Biochemist: An arginine follows a glycine-rich loop at this site on bacterial acylphosphatase. Here are the sequences.

Target: MLKKQFVVYGIVQGVGFRYFTWKKATEIGLNGIVKNQRDGSVYILAEGSASQIDSFRDWLSHGPPSARVDRVEENDYSGTHSFGLFSVEH

Starting binder: MELSEEDKELIRMLLSSDDPEIREEIRMGVADFYADIPEVKEQIEEERETKPEEEVERYARRRFRRLFRNFRRFLRTIRRMLLRRQRQ

Predicted structure:
């Protein structure tokens, strides 16, 4: 099981992006969270198999049609916390 | 700051469309927009703990201006999607 964090930049807050991310992550079978950040980006923590993470990364590069994804930063999550079912954080 | 009556009418029209994908897009976007308002307000109050009021007011104006601008772009995008699909 891999734990990855993503930061998504673009026109991604207040346009449904967090909920479509939740929908996609749930379809893939990932655990984790999605939440808005103060700088206008969206933070995502995803926990799953390598193939699940690969599928999710591919989707994130474009997102839903109503959002504009400009850049995605991906890093390993260095903590030991395990996350439950994928959820939208507020 | 609030949505204009024109924006509210557009939301109602999009929610009433015959296209289920359009309805889903508008529902998700509206839910996200209204969830974001209290989150932005909370962040503004956090700024108030360490910043002078003038700086907090500028920050608040920038944050809300960005939020509403992004949502209006979102509405125009969904309307364009609906219009393209109706021409087919």
């Amino acid at each position: 099981m891999l734990k990855k964090q993503f930061v998504v930049y673009g026109i991604v807050q207040g346009v449904g992006f967090r909920y479509f991310t939740w929908k996609k992550a749930t379809e893939i079978g990932l655990n984790g969270i999605v939440k808005n950040q103060r700088d206008g980006s969206v933070y995502i923590l995803a926990e799953g198999s390598a193939s699940q993470i690969d599928s999710f990364r591919d989707w994130l590069s474009h997102g839903p049609p109503s959002a504009r994804v400009d850049r995605v930063e991906e890093n390993d999550y260095s903590g030991t916390h395990s996350f439950g079912l994928f959820s939208v954080e507020h | 700051m609030e949505l204009s009556e024109e924006d509210k009418e557009l939301i109602r029209m999009l929610l009433s469309s015959d296209d289920p994908e359009i309805r889903e897009e508008i529902r998700m976007g509206v839910a996200d927009f209204y969830a974001d308002i209290p989150e932005v307000k909370e962040q503004i109050e956090e700024e108030r703990e360490t910043k002078p009021e003038e700086e907090v007011e500028r920050y608040a104006r920038r944050r809300f201006r960005r939020l509403f601008r992004n949502f209006r772009r979102f509405l125009r995008t969904i309307r364009r999607m609906l219009l393209r699909r109706q021409r087919q």

Structural biologist: All structures and binding changes here are computed, not measured. Substitutions are always in the binder, and the partners I name for its residues are the target's. The binder's second and third helices form the interface.

Biochemist: Verdict on the first round, glutamine 43 to glutamate and threonine 77 to valine?

Structural biologist: Second-helix Gln43 rests against Arg38; third-helix Thr77 grazes Pro65 and Ser66. Predicted beneficial, so this becomes the baseline. Both keep their partners, while binder Asp36 gains a salt bridge to Arg18. Negative charge probably suits Arg38, though neither substitution is isolated.

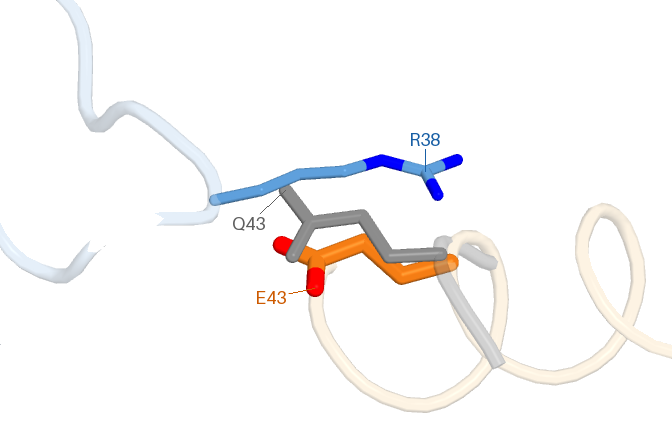
Glutamine 43 to glutamate beside Arg38, with old side chains gray, new ones orange and target residues blue. The close-ups each come from a single predicted structure, whose polar contacts are dashed; the description keeps to bonds found in a majority of the models.

Biochemist: Better or worse with glutamate 43 to arginine and arginine 66 to glutamate?

Structural biologist: Glu43 contacts Arg38; third-helix Arg66 hydrogen-bonds to the backbone of Arg38 and Asp39. Far worse than the baseline, by prediction. Glu66 cannot donate those bonds, and Arg43 sits against Arg38, where repulsion is likely.

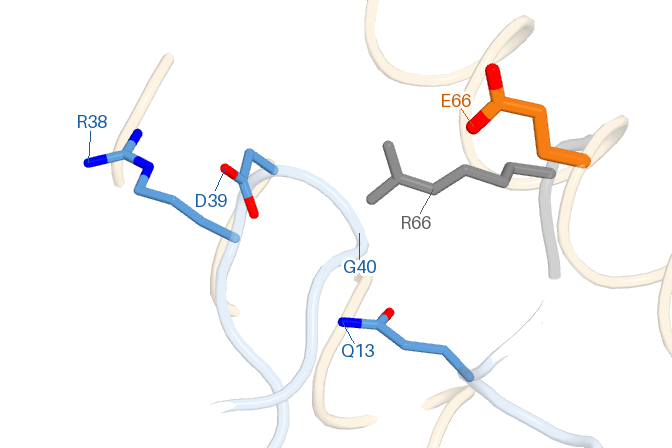
Arginine 66 to glutamate near Gln13, Arg38, Asp39 and Gly40.

Biochemist: Do glutamate 43 to leucine and leucine 67 to methionine strengthen predicted binding?

Structural biologist: Glu43 lies against Arg38; Leu67 brushes Gly14. No, it appears far weaker, with no reliable placement. Losing the acid may matter, but no contacts can confirm that.

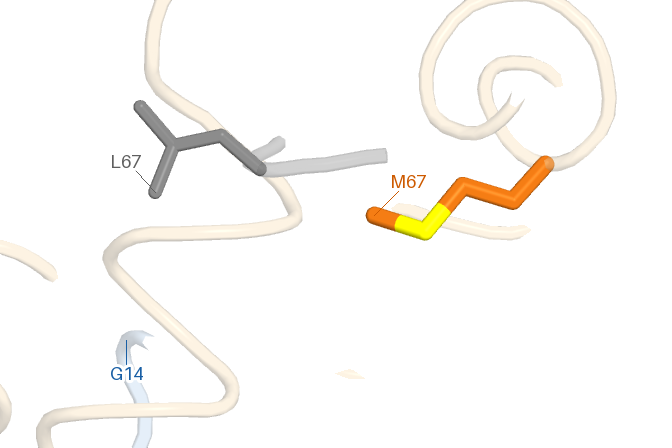
Leucine 67 to methionine near Gly14, overlaid on the earlier pose.

Biochemist: Do glycine 29 to leucine and phenylalanine 33 to histidine make it stick better?

Structural biologist: Both skim Gly14, and Gly29 also Val15 and Gly16. No, modelled binding is much worse, and the arrangement is uncertain. Leucine may crowd that loop.

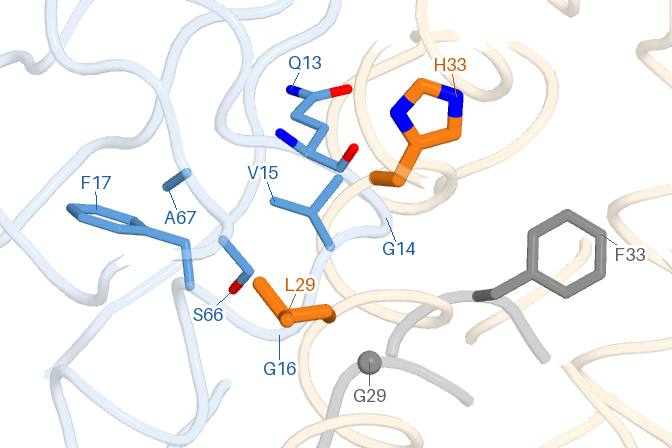
Glycine 29 to leucine and phenylalanine 33 to histidine near Gly14, Val15 and Gly16, overlaid on the earlier pose.

Biochemist: Alanine 31 to aspartate and phenylalanine 74 to valine: keep or toss?

Structural biologist: Ala31 sits against Tyr19, Phe74 against Val15 and Ser66. Toss; predicted binding falls sharply. Asp31 hardly meets Tyr19, and Val74 retains only Val15, suggesting lost nonpolar packing.

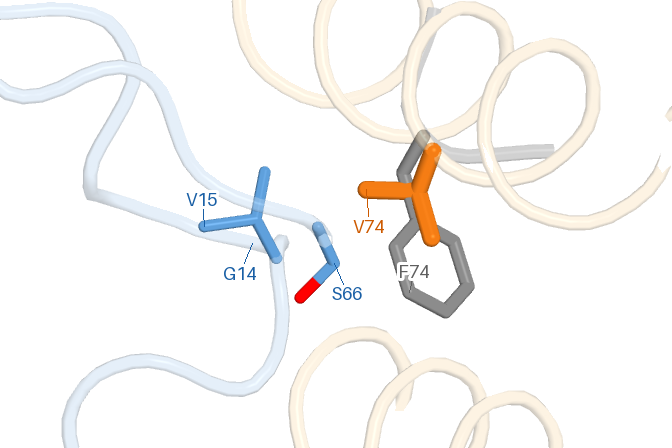
Phenylalanine 74 to valine near Gly14, Val15 and Ser66.

Biochemist: How do methionine 28 to glycine, alanine 31 to glutamate and alanine 35 to leucine affect recognition?

Structural biologist: Met28 covers Tyr19 and Phe20, Ala31 meets Tyr19, and Ala35 grazes Arg18, Tyr19 and His90. Predicted recognition suffers badly. All three replacements make only glancing contact, and binder Glu25 and Asp32 each lose a hydrogen bond. An acid at 31 may suit Tyr19 poorly, but blame is uncertain.

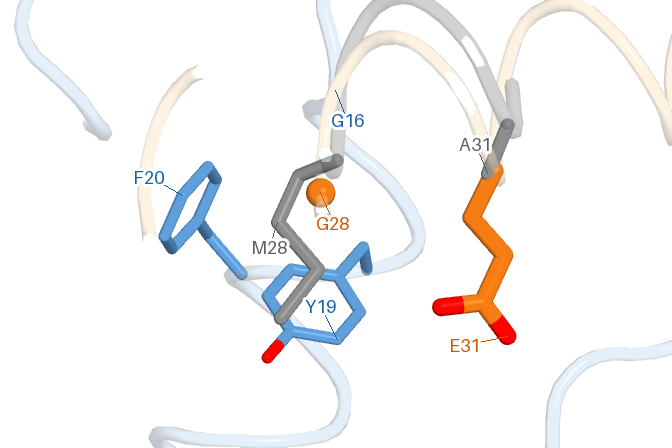
Methionine 28 to glycine and alanine 31 to glutamate near Gly16, Tyr19 and Phe20.

Biochemist: Your verdict on glutamate 25 to tryptophan and aspartate 32 to glutamate?

Structural biologist: Glu25 contacts Phe20 and hydrogen-bonds to Ser66. Asp32 bonds to the backbone of Gly14, Val15 and Gly16 and pairs with Arg18. Strongly detrimental in the prediction. The binder sits differently, and neither replacement holds a contact. Backbone amides can cradle a carboxylate precisely, so one extra carbon may be too much.

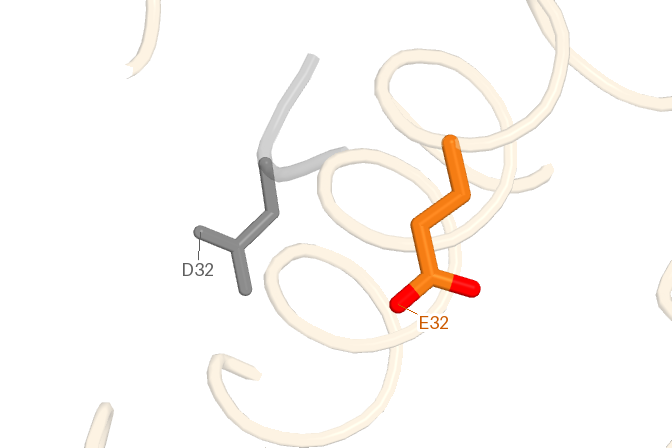
Aspartate 32 to glutamate, with the old binder overlaid on the new pose and no target residue nearby.

Biochemist: Better or worse with glutamate 21 to asparagine, alanine 35 to phenylalanine and leucine 67 to serine?

Structural biologist: The originals touch lightly: Glu21 at Pro65, Ala35 around Arg18, Leu67 at Gly14. Computed binding is far worse. The binder relocates, with Asn21 against Trp22 and the other two out of contact. Phenylalanine may be too bulky at 35.

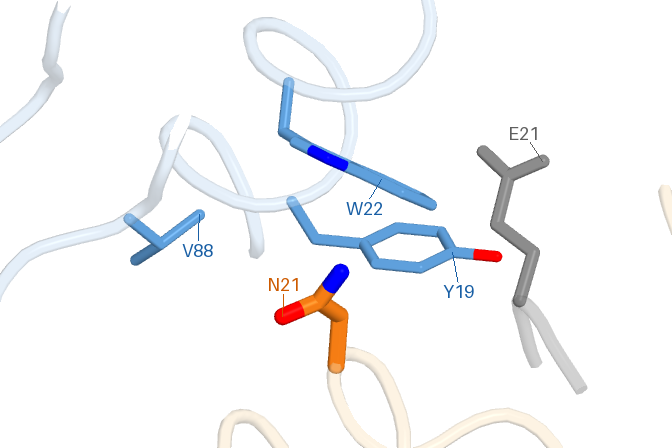
Glutamate 21 to asparagine near Tyr19, Trp22 and Val88, with the old binder overlaid on the new pose.

Biochemist: Is predicted binding stronger with methionine 28 to glycine, aspartate 36 to serine and lysine 41 to leucine?

Structural biologist: Met28 covers Tyr19 and Phe20; Asp36 engages Gly14, Arg18 and Asn36; Lys41 has no lasting partner. Yes, it appears stronger, and all three join the baseline. Ser36 hydrogen-bonds to Arg18 and Asn36, Gly28 makes little contact, and Leu41 none. Binder Glu24 gains a bond to Tyr19, perhaps using the vacated space, and binder Arg63 reaches Gln13. So Gly28 alone probably does not explain round six.

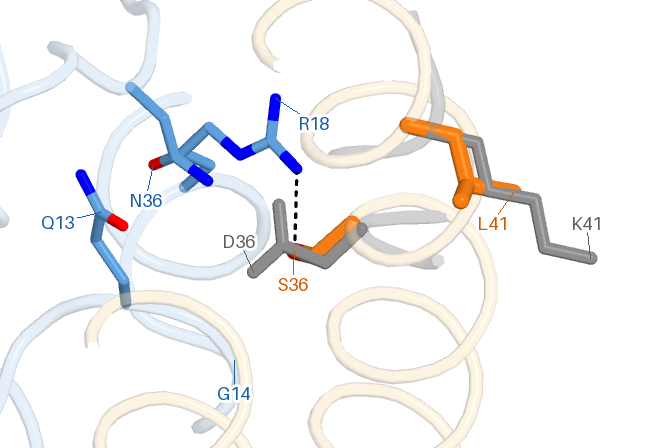
Aspartate 36 to serine and lysine 41 to leucine, with Gln13, Gly14, Arg18 and Asn36.

Biochemist: Does it stick better with glutamate 25 to lysine, glycine 29 to aspartate and phenylalanine 33 to methionine?

Structural biologist: Glu25 holds Phe20 and Ser66; the others skim the Gly14 loop. No, predicted binding is much worse, without a dependable pose. Again, any side chain at 29 may crowd the loop.

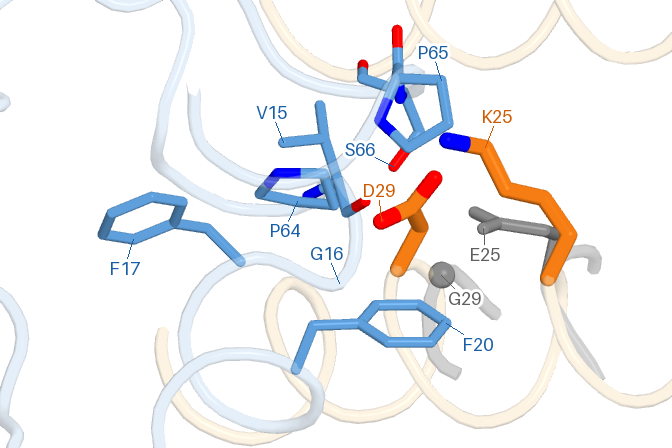
Glycine 29 to aspartate and glutamate 25 to lysine near Gly16, Phe20 and Ser66, overlaid on the earlier pose.

Biochemist: Keep or toss serine 4 to aspartate, glutamate 24 to leucine and glutamate 39 to tyrosine?

Structural biologist: Ser4, in a loop, has no partner. Glu24 engages Tyr19, Phe20 and Lys23; Glu39 engages Arg18 and His90. Toss; expected binding drops steeply, and placement is unresolved. Removing two salt bridges is a plausible cause.

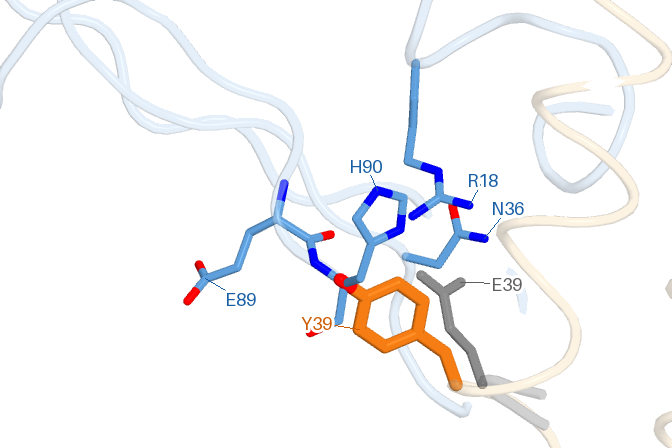
Glutamate 39 to tyrosine near Arg18 and His90, overlaid on the earlier pose.

Biochemist: What happens to recognition with glutamate 24 to asparagine, phenylalanine 33 to asparagine and arginine 73 to isoleucine?

Structural biologist: Glu24 pairs with Lys23, Phe33 brushes Gly14, and Arg73 lies on Ile11 near the like-charged Arg68. Modelled recognition suffers. Asn33 meets Gly14 and Ile73 keeps Ile11. Asn24 still bonds to Tyr19 but loses the salt bridge, which may outweigh any relief from repulsion.

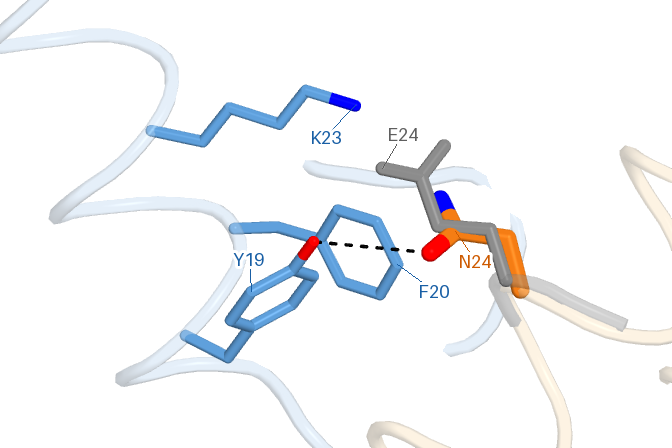
Glutamate 24 to asparagine beside Tyr19, Phe20 and Lys23.

Biochemist: And the verdict on glutamate 24 to arginine, glutamate 25 to aspartate and tyrosine 59 to lysine?

Structural biologist: Glu24 holds Tyr19 and Lys23, Glu25 holds Phe20 and Ser66, and Tyr59 grazes Arg38. Predicted neutral, so the baseline stays. Arg24 and Lys59 contribute little contact, and binder Asp32 loses some loop bonds. But Asp25 takes over Tyr19 and Lys23, and binder Glu21 also reaches Lys23, apparently compensating.

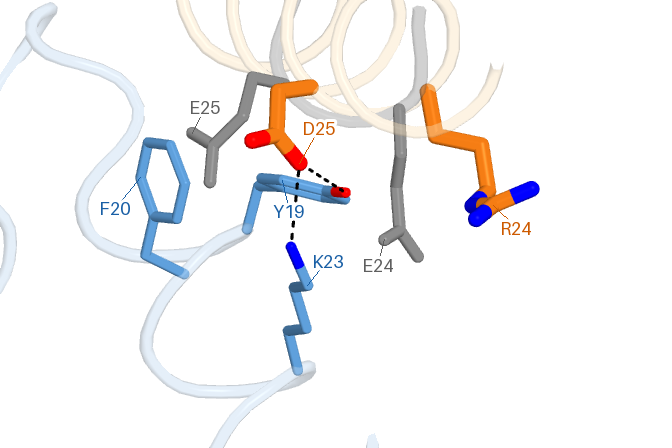
Glutamate 25 to aspartate and glutamate 24 to arginine near Tyr19, Phe20 and Lys23, with the old binder overlaid on the new pose.

Biochemist: Better or worse with leucine 67 to glycine, phenylalanine 71 to methionine and arginine 73 to lysine?

Structural biologist: Leu67 and Phe71 brush the Gly14 loop; Arg73 contacts Ile11. Far worse, as modelled. Gly67 loses touch, the others keep their partners, and several hydrogen bonds elsewhere disappear. The local contacts explain little; glycine might loosen the third helix.

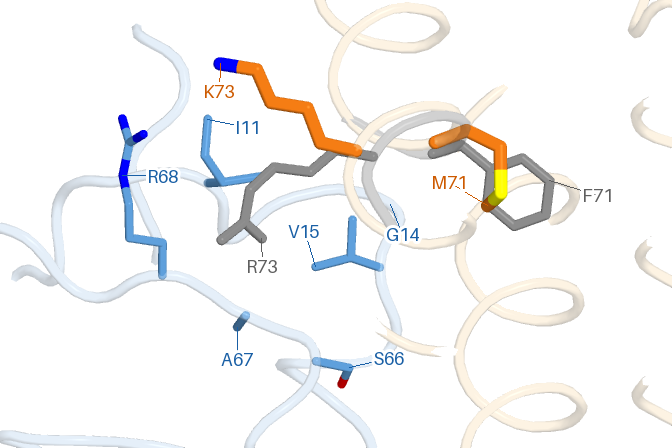
Arginine 73 to lysine and phenylalanine 71 to methionine near Ile11, Gly14, Val15 and Arg68.

Biochemist: Do alanine 35 to histidine, glutamate 43 to proline and arginine 63 to glutamate give stronger predicted binding?

Structural biologist: Ala35 grazes Arg18 and His90, Glu43 contacts Arg38, and Arg63 bonds to Gln13 and the Arg38 backbone. No, it appears weaker. His35 meets His90 and Pro43 still touches Arg38, but Glu63 loses both bonds. Proline may also strain the helix.

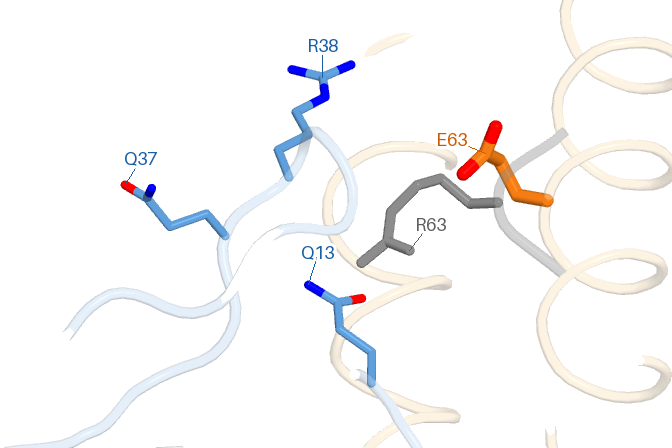
Arginine 63 to glutamate near Gln13, Gln37 and Arg38.

Biochemist: Would glutamate 24 to tyrosine and aspartate 32 to serine help it stick?

Structural biologist: Glu24 pairs with Lys23, and Asp32 with Arg18 and the loop backbone. No, computed binding is much worse. Tyr24 only packs against Phe20 and Lys23, and Ser32 retains just Gly16. Neutral side chains apparently cannot replace this network.

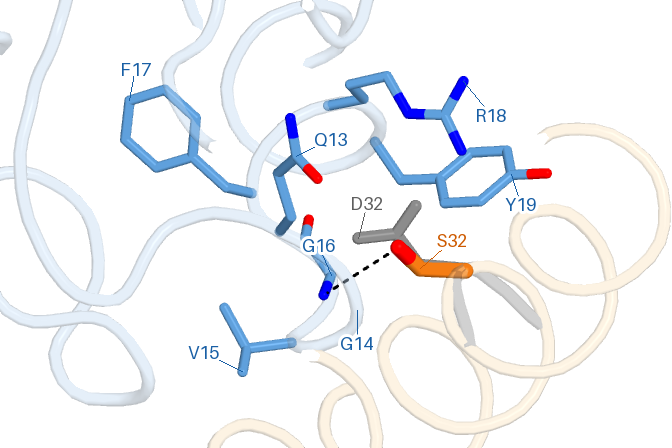
Aspartate 32 to serine beside Gly14, Val15, Gly16 and Arg18.

Biochemist: Glutamate 25 to arginine, leucine 67 to phenylalanine and phenylalanine 74 to arginine: keep or toss?

Structural biologist: Glu25 and Phe74 both meet Ser66, Phe74 also covers Val15, and Leu67 skims Gln13 and Gly14. Toss; predicted binding worsens greatly, with no trustworthy pose. Burying a charge against Val15 could be costly.

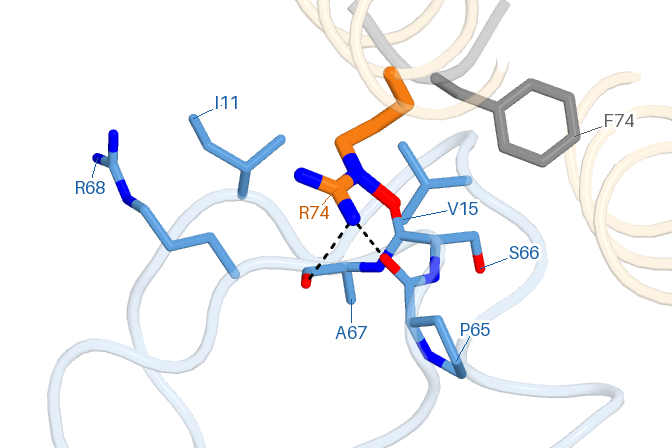
Phenylalanine 74 to arginine near Val15, Ser66 and Arg68, overlaid on the earlier pose.

Biochemist: How does recognition fare with glutamate 24 to leucine and glutamate 39 to tryptophan?

Structural biologist: These acids pair with Lys23 and Arg18, respectively. Predicted recognition suffers severely, and the binder finds no convincing position. As in round eleven, losing both salt bridges seems the likely reason.

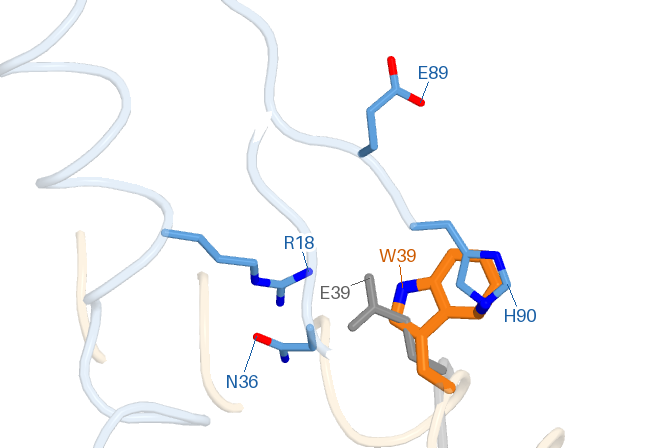
Glutamate 39 to tryptophan near Arg18 and His90, overlaid on the earlier pose.

Biochemist: Which design is best overall?

Structural biologist: Round nine's, carrying Gly28, Ser36, Leu41, Glu43 and Val77. Its interface is confidently modelled, and it is predicted to bind far better than the start.

Final binder: MELSEEDKELIRMLLSSDDPEIREEIRGGVADFYASIPEVLEEIEEERETKPEEEVERYARRRFRRLFRNFRRFLRVIRRMLLRRQRQ

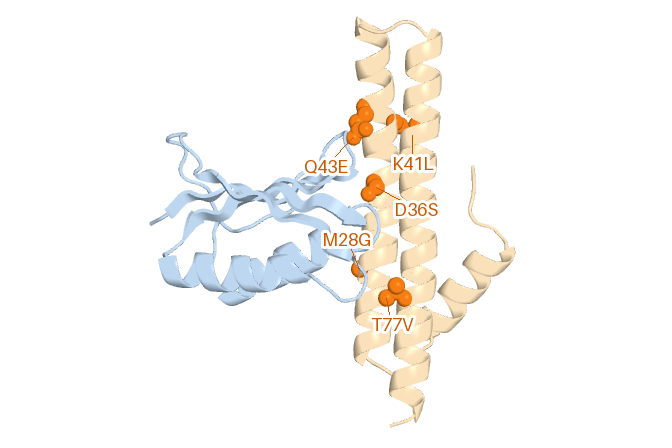
The final complex, target pale blue and binder pale orange, with changed side chains as orange spheres.

Biochemist: What does this target want?

Structural biologist: The predictions favor an acidic second helix: Asp32 against the Gly14 loop and Arg18, Glu39 at Arg18 and His90, an acid at 24 or 25 for Lys23, and glutamates 43, 46 and 47 around Arg38. Ser36 supplies hydrogen bonds to Arg18 and Asn36. On the third helix, they favor Arg63 and Arg66 as donors to the backbone at Arg38 and Asp39, and nonpolar Phe74 over Val15. They disfavor bulk at 29, acids at 31, replacing Leu67 or Asp32, and stripping away the salt bridges. Since substitutions always come in groups, each single-position preference remains an inference.